# Side-chain chemistry at a minibinder interface with a DUF3368 protein

A binder for this site has to cover a strip of isoleucine and leucine side chains while accommodating the charged and polar groups along its edge. The target is a DUF3368 domain-containing protein from Thermoanaerobacteraceae, possibly a single domain of it, and the binder is a helical minibinder of 69 residues.

Target sequence: MRKVVANSTPLIILSNINKIKILEQLYGTIYVPFGVFEEVNFAGDFKNYDFIKIVNIKNKEAKQFFPVSLHKGEIEVMILAKEINADLCIIDDYLARKHAKNLGLTVTGTLGVLIKSTENCTMKS

Starting binder: YNNLRSKRVRIIMRFFLLIVKALKKRYKKDNPKNLKEILKELIKQLIEDFGDKFSPKDIKQFYDIVDDA

Modelled complex:
């Protein structure tokens, strides 16, 4: 199975349009760093789903090497993705996407996920 | 009838409009500028990932939707 890490904004958007389960259908398990969970849960958008695994990053010292313009959740996504050798990161923020690609990570976003779902006939129009 | 580019653009527009509606409801007590900034980031992602599928008219339509949000 693919190892997929998701950032806050994709989770918020997909939840608010009632399409969060597309993530399970496309990717199976979604890994979410604790910092992302805090953001989504604090905003009141989080539902507990069996396919979403909340994981603490191990290499917390790596945070100091990231630009201050990036949010905590975005930094944790990239650190976690490296720790688990993630096949994909779901990130919407332009600067975060650029940094993740510079680290050699494969990146998609919310719109990419939604388009992918139509190609696999997993979403009703 | 649809060509592949036109069909893809309509699907993406439908998703974008759905996202706009959901985020407006979600953030109706928040600063509307923050909403527009999030939506502009999605347009940047769209152009970066799918830019060869969109005409300048299509891109203008996305920004017009954000301005009206």
């Amino acid at each position: 199975m693919r190892k997929v890490v998701a950032n806050s904004t994709p989770l918020i958007i997909l939840s608010n349009i009632n399409k969060i389960k597309i993530l399970e259908q496309l990717y199976g398990t979604i890994y979410v760093p604790f910092g992302v969970f805090e953001e989504v849960n604090f905003a009141g958008d989080f539902k507990n789903y069996d396919f979403i695994k909340i994981v603490n990053i191990k290499n917390k010292e790596a945070k100091q090497f990231f630009p201050v313009s990036l949010h905590k959740g975005e930094i944790e996504v990239m650190i976690l993705a490296k720790e688990i050798n993630a096949d994909l990161c779901i990130i919407d923020d332009y600067l975060a996407r650029k940094h993740a690609k510079n680290l050699g990570l494969t990146v998609t976003g919310t719109l990419g996920v939604l388009i992918k779902s139509t190609e696999n006939c997993t979403m009703k129009s | 009838y649809n060509n592949l580019r036109s069909k893809r653009v309509r699907i993406i527009m439908r998703f974008f409009l759905l996202i706009v509606k959901a985020l407006k409801k979600r953030y109706k007590k928040d600063n509307p500028k923050n909403l527009k900034e999030i939506l502009k980031e999605l347009i940047k992602q769209l152009i970066e990932d799918f830019g060869d599928k969109f005409s300048p008219k299509d891109i203008k339509q996305f920004y017009d939707i954000v301005d009206d949000a």

The binder's first two helices lie across target I13, I17, L111, L114 and I115, with the second also reaching target D92, D93, R97 and K101. All structures are predicted, and every effect comes from comparing modelled interfaces rather than from measurement. Mutations are always in the binder, and each candidate is compared with the baseline, the best design up to that point.

## 1. N2E

N2E places an acid near the start of helix 1, where the asparagine has no consistent contact with the target. The mutation is predicted to be harmless but offers no gain, and is not kept. The glutamate also finds no partner, which probably explains the indifference.

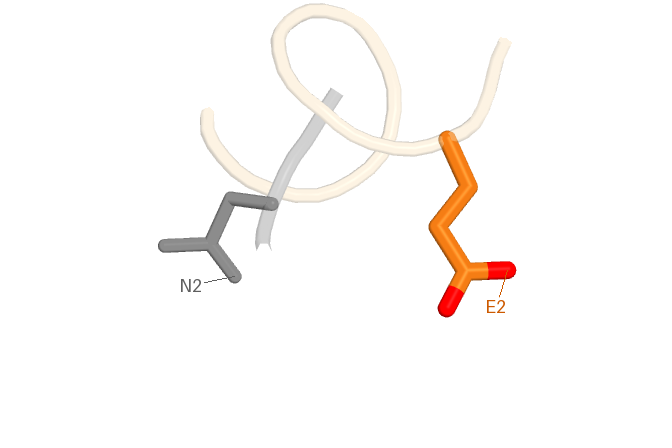
N2E is shown with the old binder laid onto the new pose, the old side chain gray and the new one orange; target residues, blue in close-ups, are too distant to appear. Throughout, dashed lines are the polar contacts of just the one model drawn; some don't hold up in repeat predictions, and the text doesn't count them.

## 2. A22L

A22L enlarges a helix 1 alanine that rests against target N16. The result is a large predicted loss. The complex can no longer be modelled reliably, so the leucine's contacts are unknown; the helix may sit too close to the target here to admit it.

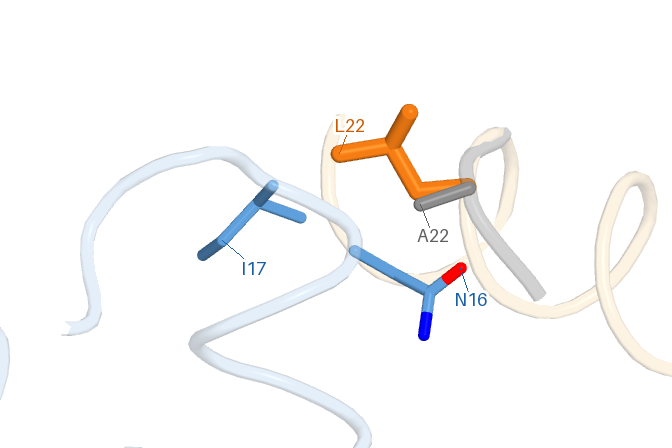
A22L is shown on the earlier design's pose, beside target N16 and I17.

## 3. L46E

L46E puts a charge in helix 2 where leucine meets target L111. This is computed to be strongly unfavorable. The glutamate still lies against L111, but binder Q45 loses its hydrogen bonds to target D92 and T110, and binder R26 its salt bridge to target D45. Desolvating a carboxylate against a nonpolar surface is the likely cost.

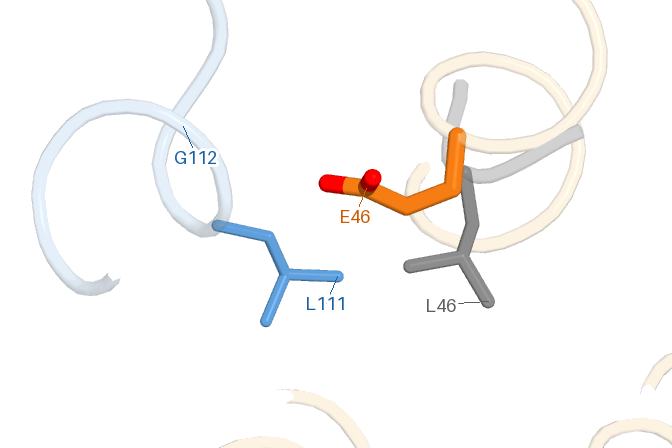
L46E is shown with target L111 and G112.

## 4. E48L

E48L removes a helix 2 carboxylate that forms salt bridges with target R97 and K101. The candidate ranks far worse. No dependable binding geometry emerges, but leucine cannot pair with either cation, suggesting that this charge match helps to position the binder.

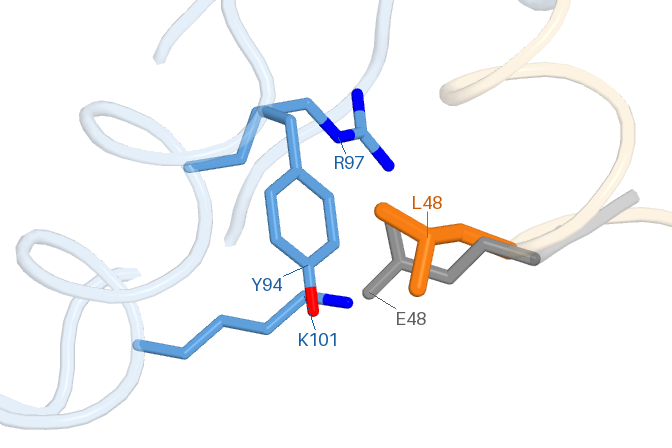
E48L is shown with target Y94, R97 and K101.

## 5. L23I

L23I swaps a helix 1 leucine touching target I13 for its isomer. The swap is predicted to weaken binding greatly. Isoleucine still reaches I13, but binder L18, A22 and L42 lose their contacts with target I17, N16 and I13, respectively, while binder I19 gains target T110, L111 and L114. Branching nearer the backbone may force the helix to settle differently.

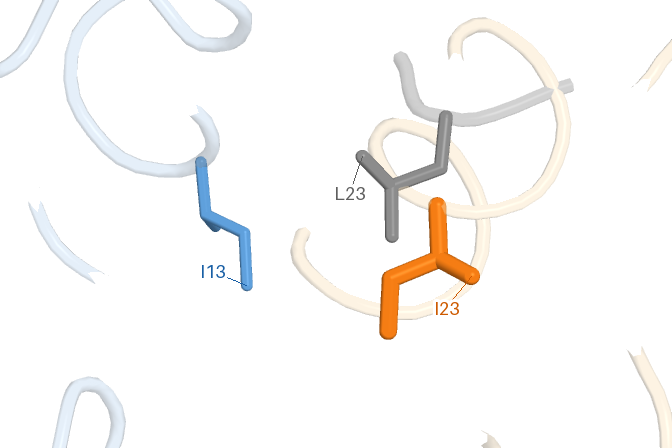
L23I is shown with target I13.

## 6. E41N

E41N neutralizes a helix 2 glutamate that hydrogen-bonds to the backbone of target Y94 but lies near the like charge of target D93. The mutation is predicted to be helpful and enters the baseline. Asparagine keeps the backbone bond while touching and hydrogen-bonding to D93, and binder D49 gains a salt bridge to target K101. A compact amide apparently turns a repulsive neighbor into a partner.

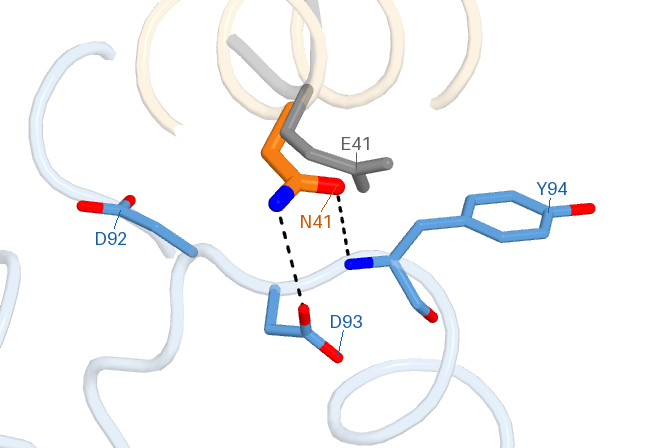
E41N is shown with target D92, D93 and Y94.

## 7. F15D, L18I, I19V and F50L

These mutations alter the binder's nonpolar face, where F15 covers target L114 and T118, L18 meets target I17, I19 meets target I13 and I17, and F50 covers target G112 and I115. Together they give a large predicted loss. The new aspartate and leucine only graze the target, the valine loses I17, and the isoleucine retains it. Reduced hydrophobic coverage is a plausible cause, though no single mutation can be blamed.

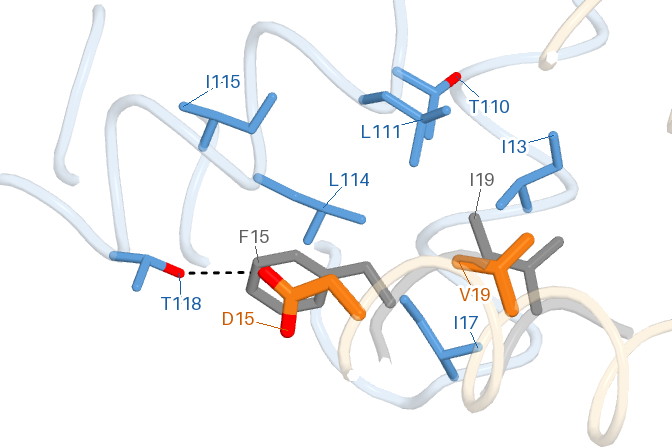
I19V and F15D are shown with target I13, I17, T110, L111, L114, I115 and T118.

## 8. N34K

N34K adds a positive charge at a helix 2 position with no persistent target contact. The candidate ranks better and becomes the baseline. The lysine only brushes target E39. Attraction to that acid may contribute, but so faint a contact does not fully explain the gain.

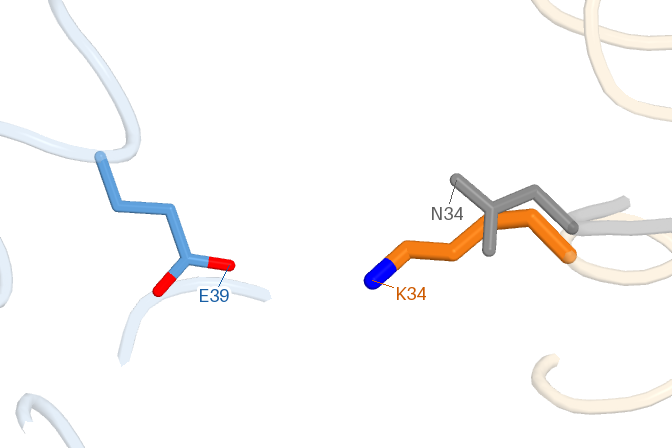
N34K is shown with target E39.

## 9. D49E

D49E lengthens the helix 2 acid that pairs with target R97. The computed effect is neutral, and the baseline stands. Glutamate preserves the salt bridge, and binder F15 gains contact with target I115. In this setting, either acid appears able to satisfy the arginine.

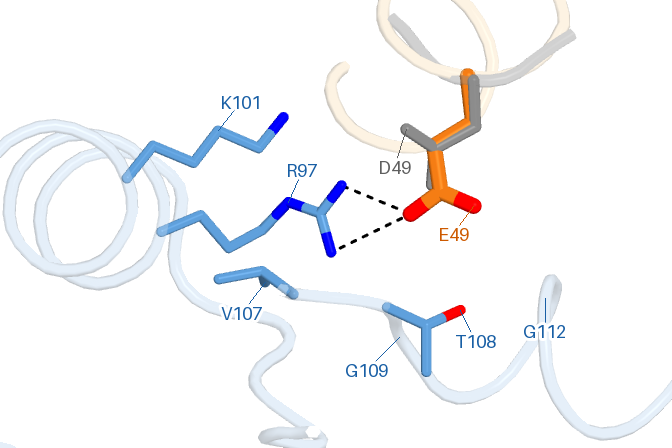
D49E is shown with target R97, K101, V107, T108, G109 and G112.

## 10. L18W

L18W introduces a bulky ring where helix 1 touches target I17. It is predicted to be harmful. Tryptophan reaches both I17 and target K19, but binder I19 loses I17 and binder R26 loses its salt bridge to target D45. The rigid ring may gain its extra contact at its neighbors' expense.

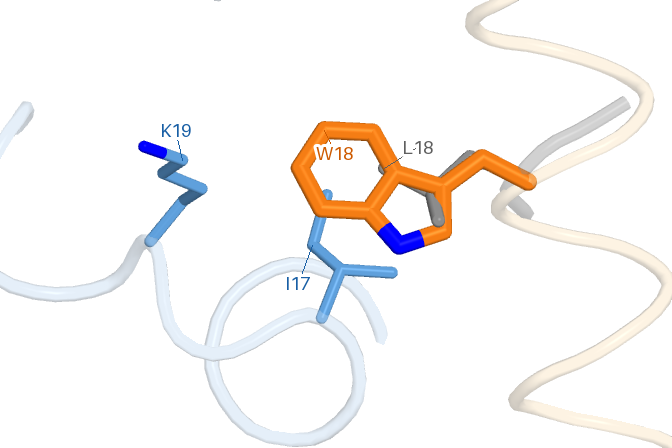
L18W is shown with target I17 and K19.

## 11. L23F, R26K, N41S and F50L

In the baseline, binder L23 touches target I13, and binder R26 bonds to target D45 and the A43 backbone. Binder N41 bonds to target D93 and the Y94 backbone, while binder F50 covers target G112 and I115. Mutating all four is computed to be strongly unfavorable. The new phenylalanine keeps I13 and the leucine keeps I115, but the lysine and serine make only glancing contacts. Lost polar bonds may matter, although their share cannot be separated from the changes in shape.

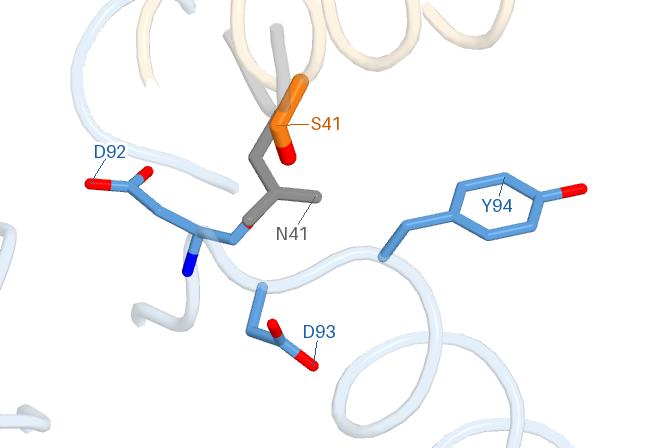
N41S is shown with target D92, D93 and Y94.

## 12. A22V, R26L, Q45E and D49T

Binder A22 rests on target N16, R26 bonds to target A43 and D45, and D49 pairs with target R97. Binder Q45 touches R97 and hydrogen-bonds to target D92 and the backbone from T110 to G112. With all four replaced, the candidate ranks far worse.

The binder shifts position. Valine meets target I13 and N16, leucine meets target I12, and glutamate pairs with R97, while threonine has no lasting partner. Binder N41 also loses its bond to target D93. Added bulk and relocated charge could both contribute.

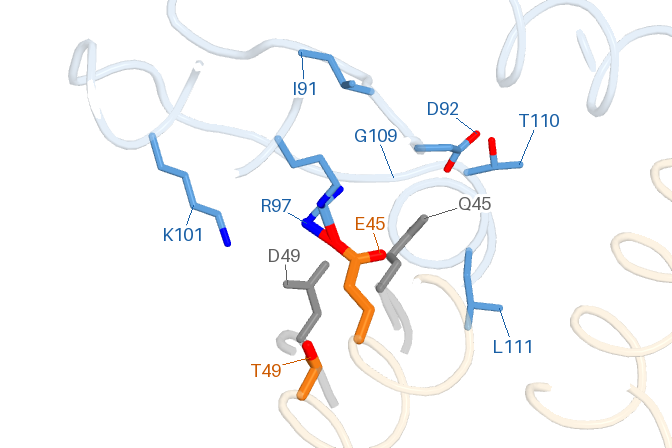
Q45E and D49T are shown with target I91, D92, R97, K101, G109, T110 and L111.

## 13. L18M

L18M replaces the leucine beside target I17 with an unbranched side chain. The candidate ranks level with the baseline and is not retained. Like tryptophan, methionine reaches target I17 and K19, but it displaces no other contacts. Its flexibility probably lets it fit, although touching K19 brings no evident benefit.

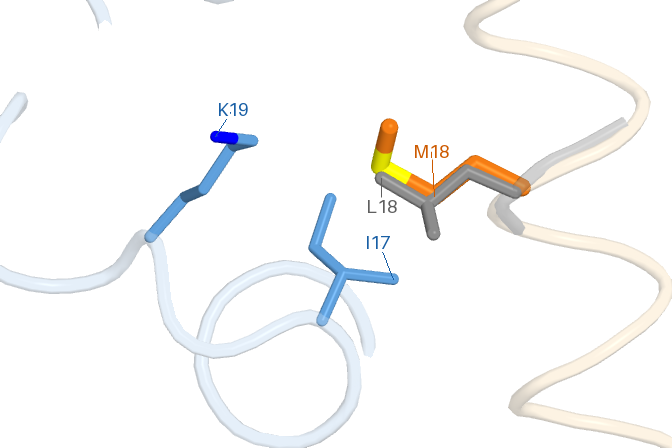
L18M is shown with target I17 and K19.

## 14. I12V

I12V trims a helix 1 side chain that touches target I115. The mutation is predicted to be harmless, leaving the baseline unchanged. Valine maintains the contact, so the missing carbon seems dispensable. Binder R26 loses its hydrogen bond to the target A43 backbone at no apparent cost.

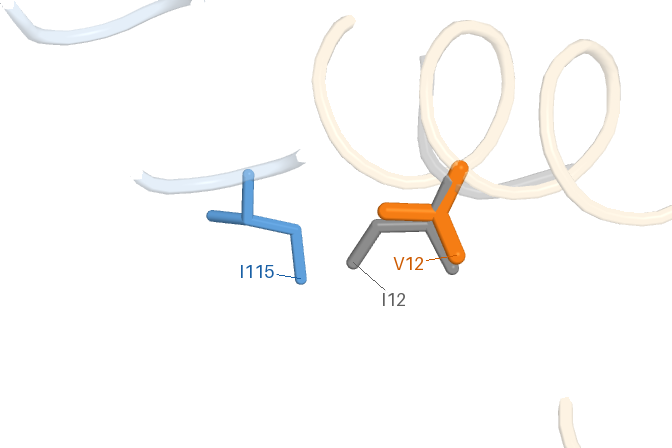
I12V is shown with target I115.

## 15. N41R

N41R installs a long cation in place of the amide bonded to target D93 and the Y94 backbone. The outcome is a predicted loss. Arginine forms a salt bridge with D93 and a hydrogen bond to target T9, but gives up the Y94 bond. Binder L23 also loses target I13, and binder Q45 loses target R97. The arginine's length may disturb the fit more than its charge helps.

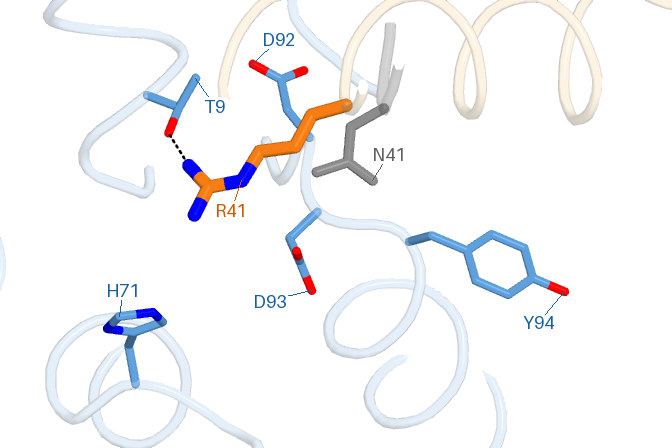
N41R is shown with target T9, H71, D92, D93 and Y94.

## 16. F15D, L18Q, I38N and Q45K

Binder F15 touches target L114 and T118, L18 touches target I17, and I38 touches target T9, while binder Q45 bonds to target D92 and nearby backbone. Replacing them together is predicted to weaken binding severely. The model finds no trustworthy placement for the binder. Lost nonpolar surface and a lysine near target R97 are both possible causes, and neither is isolated.

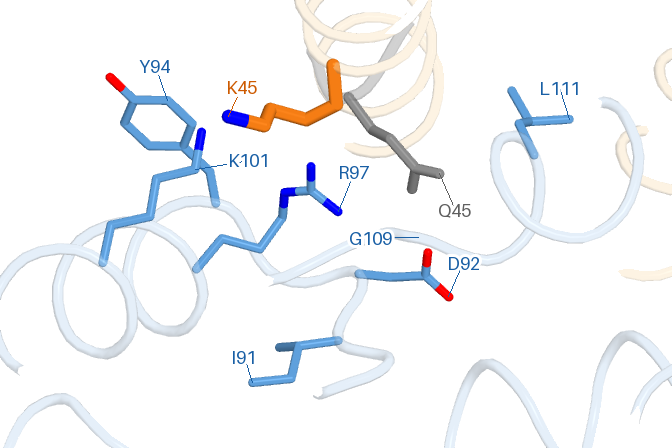
Q45K is shown with target I91, D92, Y94, R97, K101, G109 and L111.

## 17. F15L

F15L exchanges the aromatic ring over target L114 and T118 for an aliphatic group. The computed effect is neutral, and the mutation is not adopted. Leucine touches target L114 and I115, while binder I19 trades target I17 for L111. Nonpolar coverage seems sufficient here without a ring.

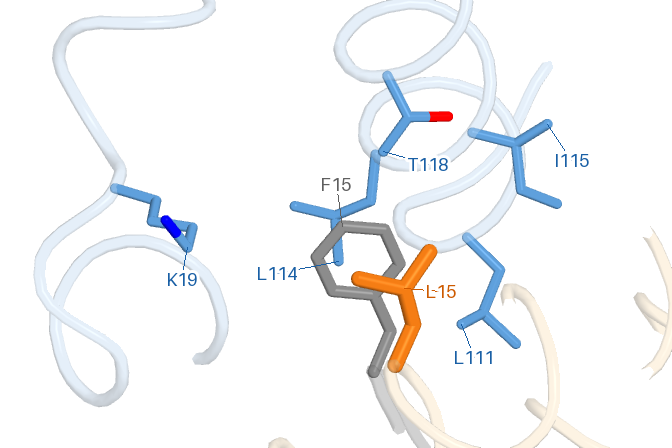
F15L is shown with target K19, L111, L114, I115 and T118.

## 18. Y1N, Q45A, D49E and P56K

Binder Y1 and P56, at the terminus and in helix 3, have no regular target contacts. Binder Q45 bonds to target D92 and the T110 to G112 backbone, and binder D49 pairs with target R97. Changing all four yields a predicted gain, and the candidate becomes the baseline.

Alanine gives up the glutamine's hydrogen bonds but still touches R97. Glutamate keeps the salt bridge and now hydrogen-bonds to target T108 and the G109 backbone, while binder F16 gains target L111. The new residues at positions 1 and 56 remain out of contact. Since D49E alone is neutral, the smaller residue at 45 may give the glutamate room to reach further, but no individual mutation can be credited.

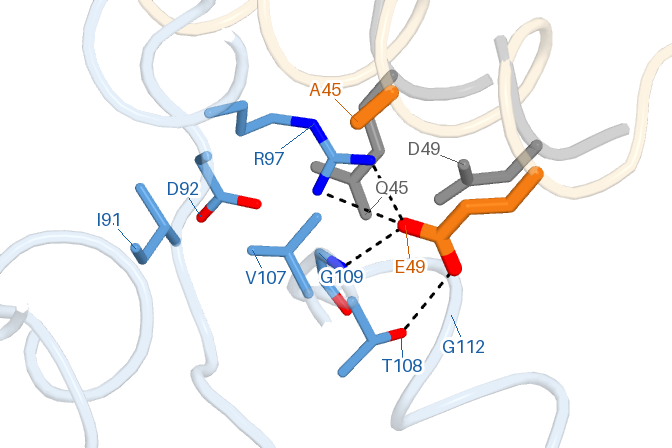
Q45A and D49E are shown with target I91, D92, R97, V107, T108, G109 and G112.

## The resulting design

The best design is candidate 18, which carries Y1N, N34K, E41N, Q45A, D49E and P56K. It ranks far better than the starting binder, and its interface is predicted with confidence.

Final binder: NNNLRSKRVRIIMRFFLLIVKALKKRYKKDNPKKLKEILKNLIKALIEEFGDKFSKKDIKQFYDIVDDA

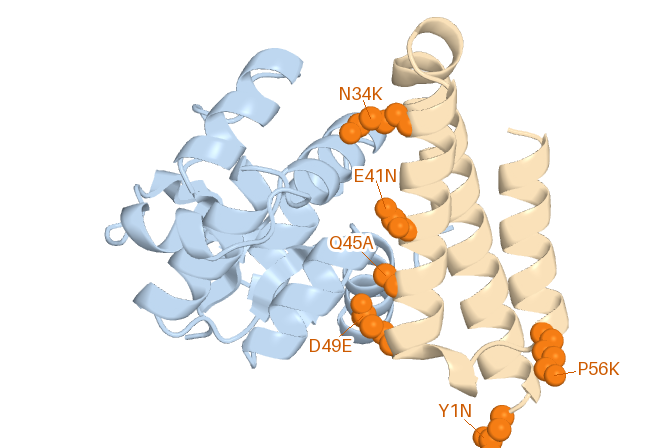
The final complex is shown with the target pale blue, the binder pale orange and side chains that differ from the start as orange spheres.

## What this target wants from a binder

The predictions favor a closely fitted nonpolar face. Binder I19, L23 and L42 cover target I13, binder F16, L42 and L46 cover target L111, and binder I12, F15, F50 and F54 cover the patch formed by target L114 and I115. Alanine is preferred to leucine at binder position 22, and leucine to isoleucine at 23. There is more latitude for valine at 12, leucine at 15 and methionine at 18.

At the polar edge, the predictions favor acids at binder positions 48 and 49, facing target R97 and K101, and asparagine at 41, beside target D93. Lysine at 34 helps for less certain reasons. Alanine at 45 is supported only in combination, alongside glutamate at 49.

The changes to avoid, according to the models, are a charge against target L111, a nonpolar replacement for binder E48, tryptophan at 18, and glutamate or arginine at 41. An added contact or salt bridge does not appear to pay when the surrounding side chains lose their fit.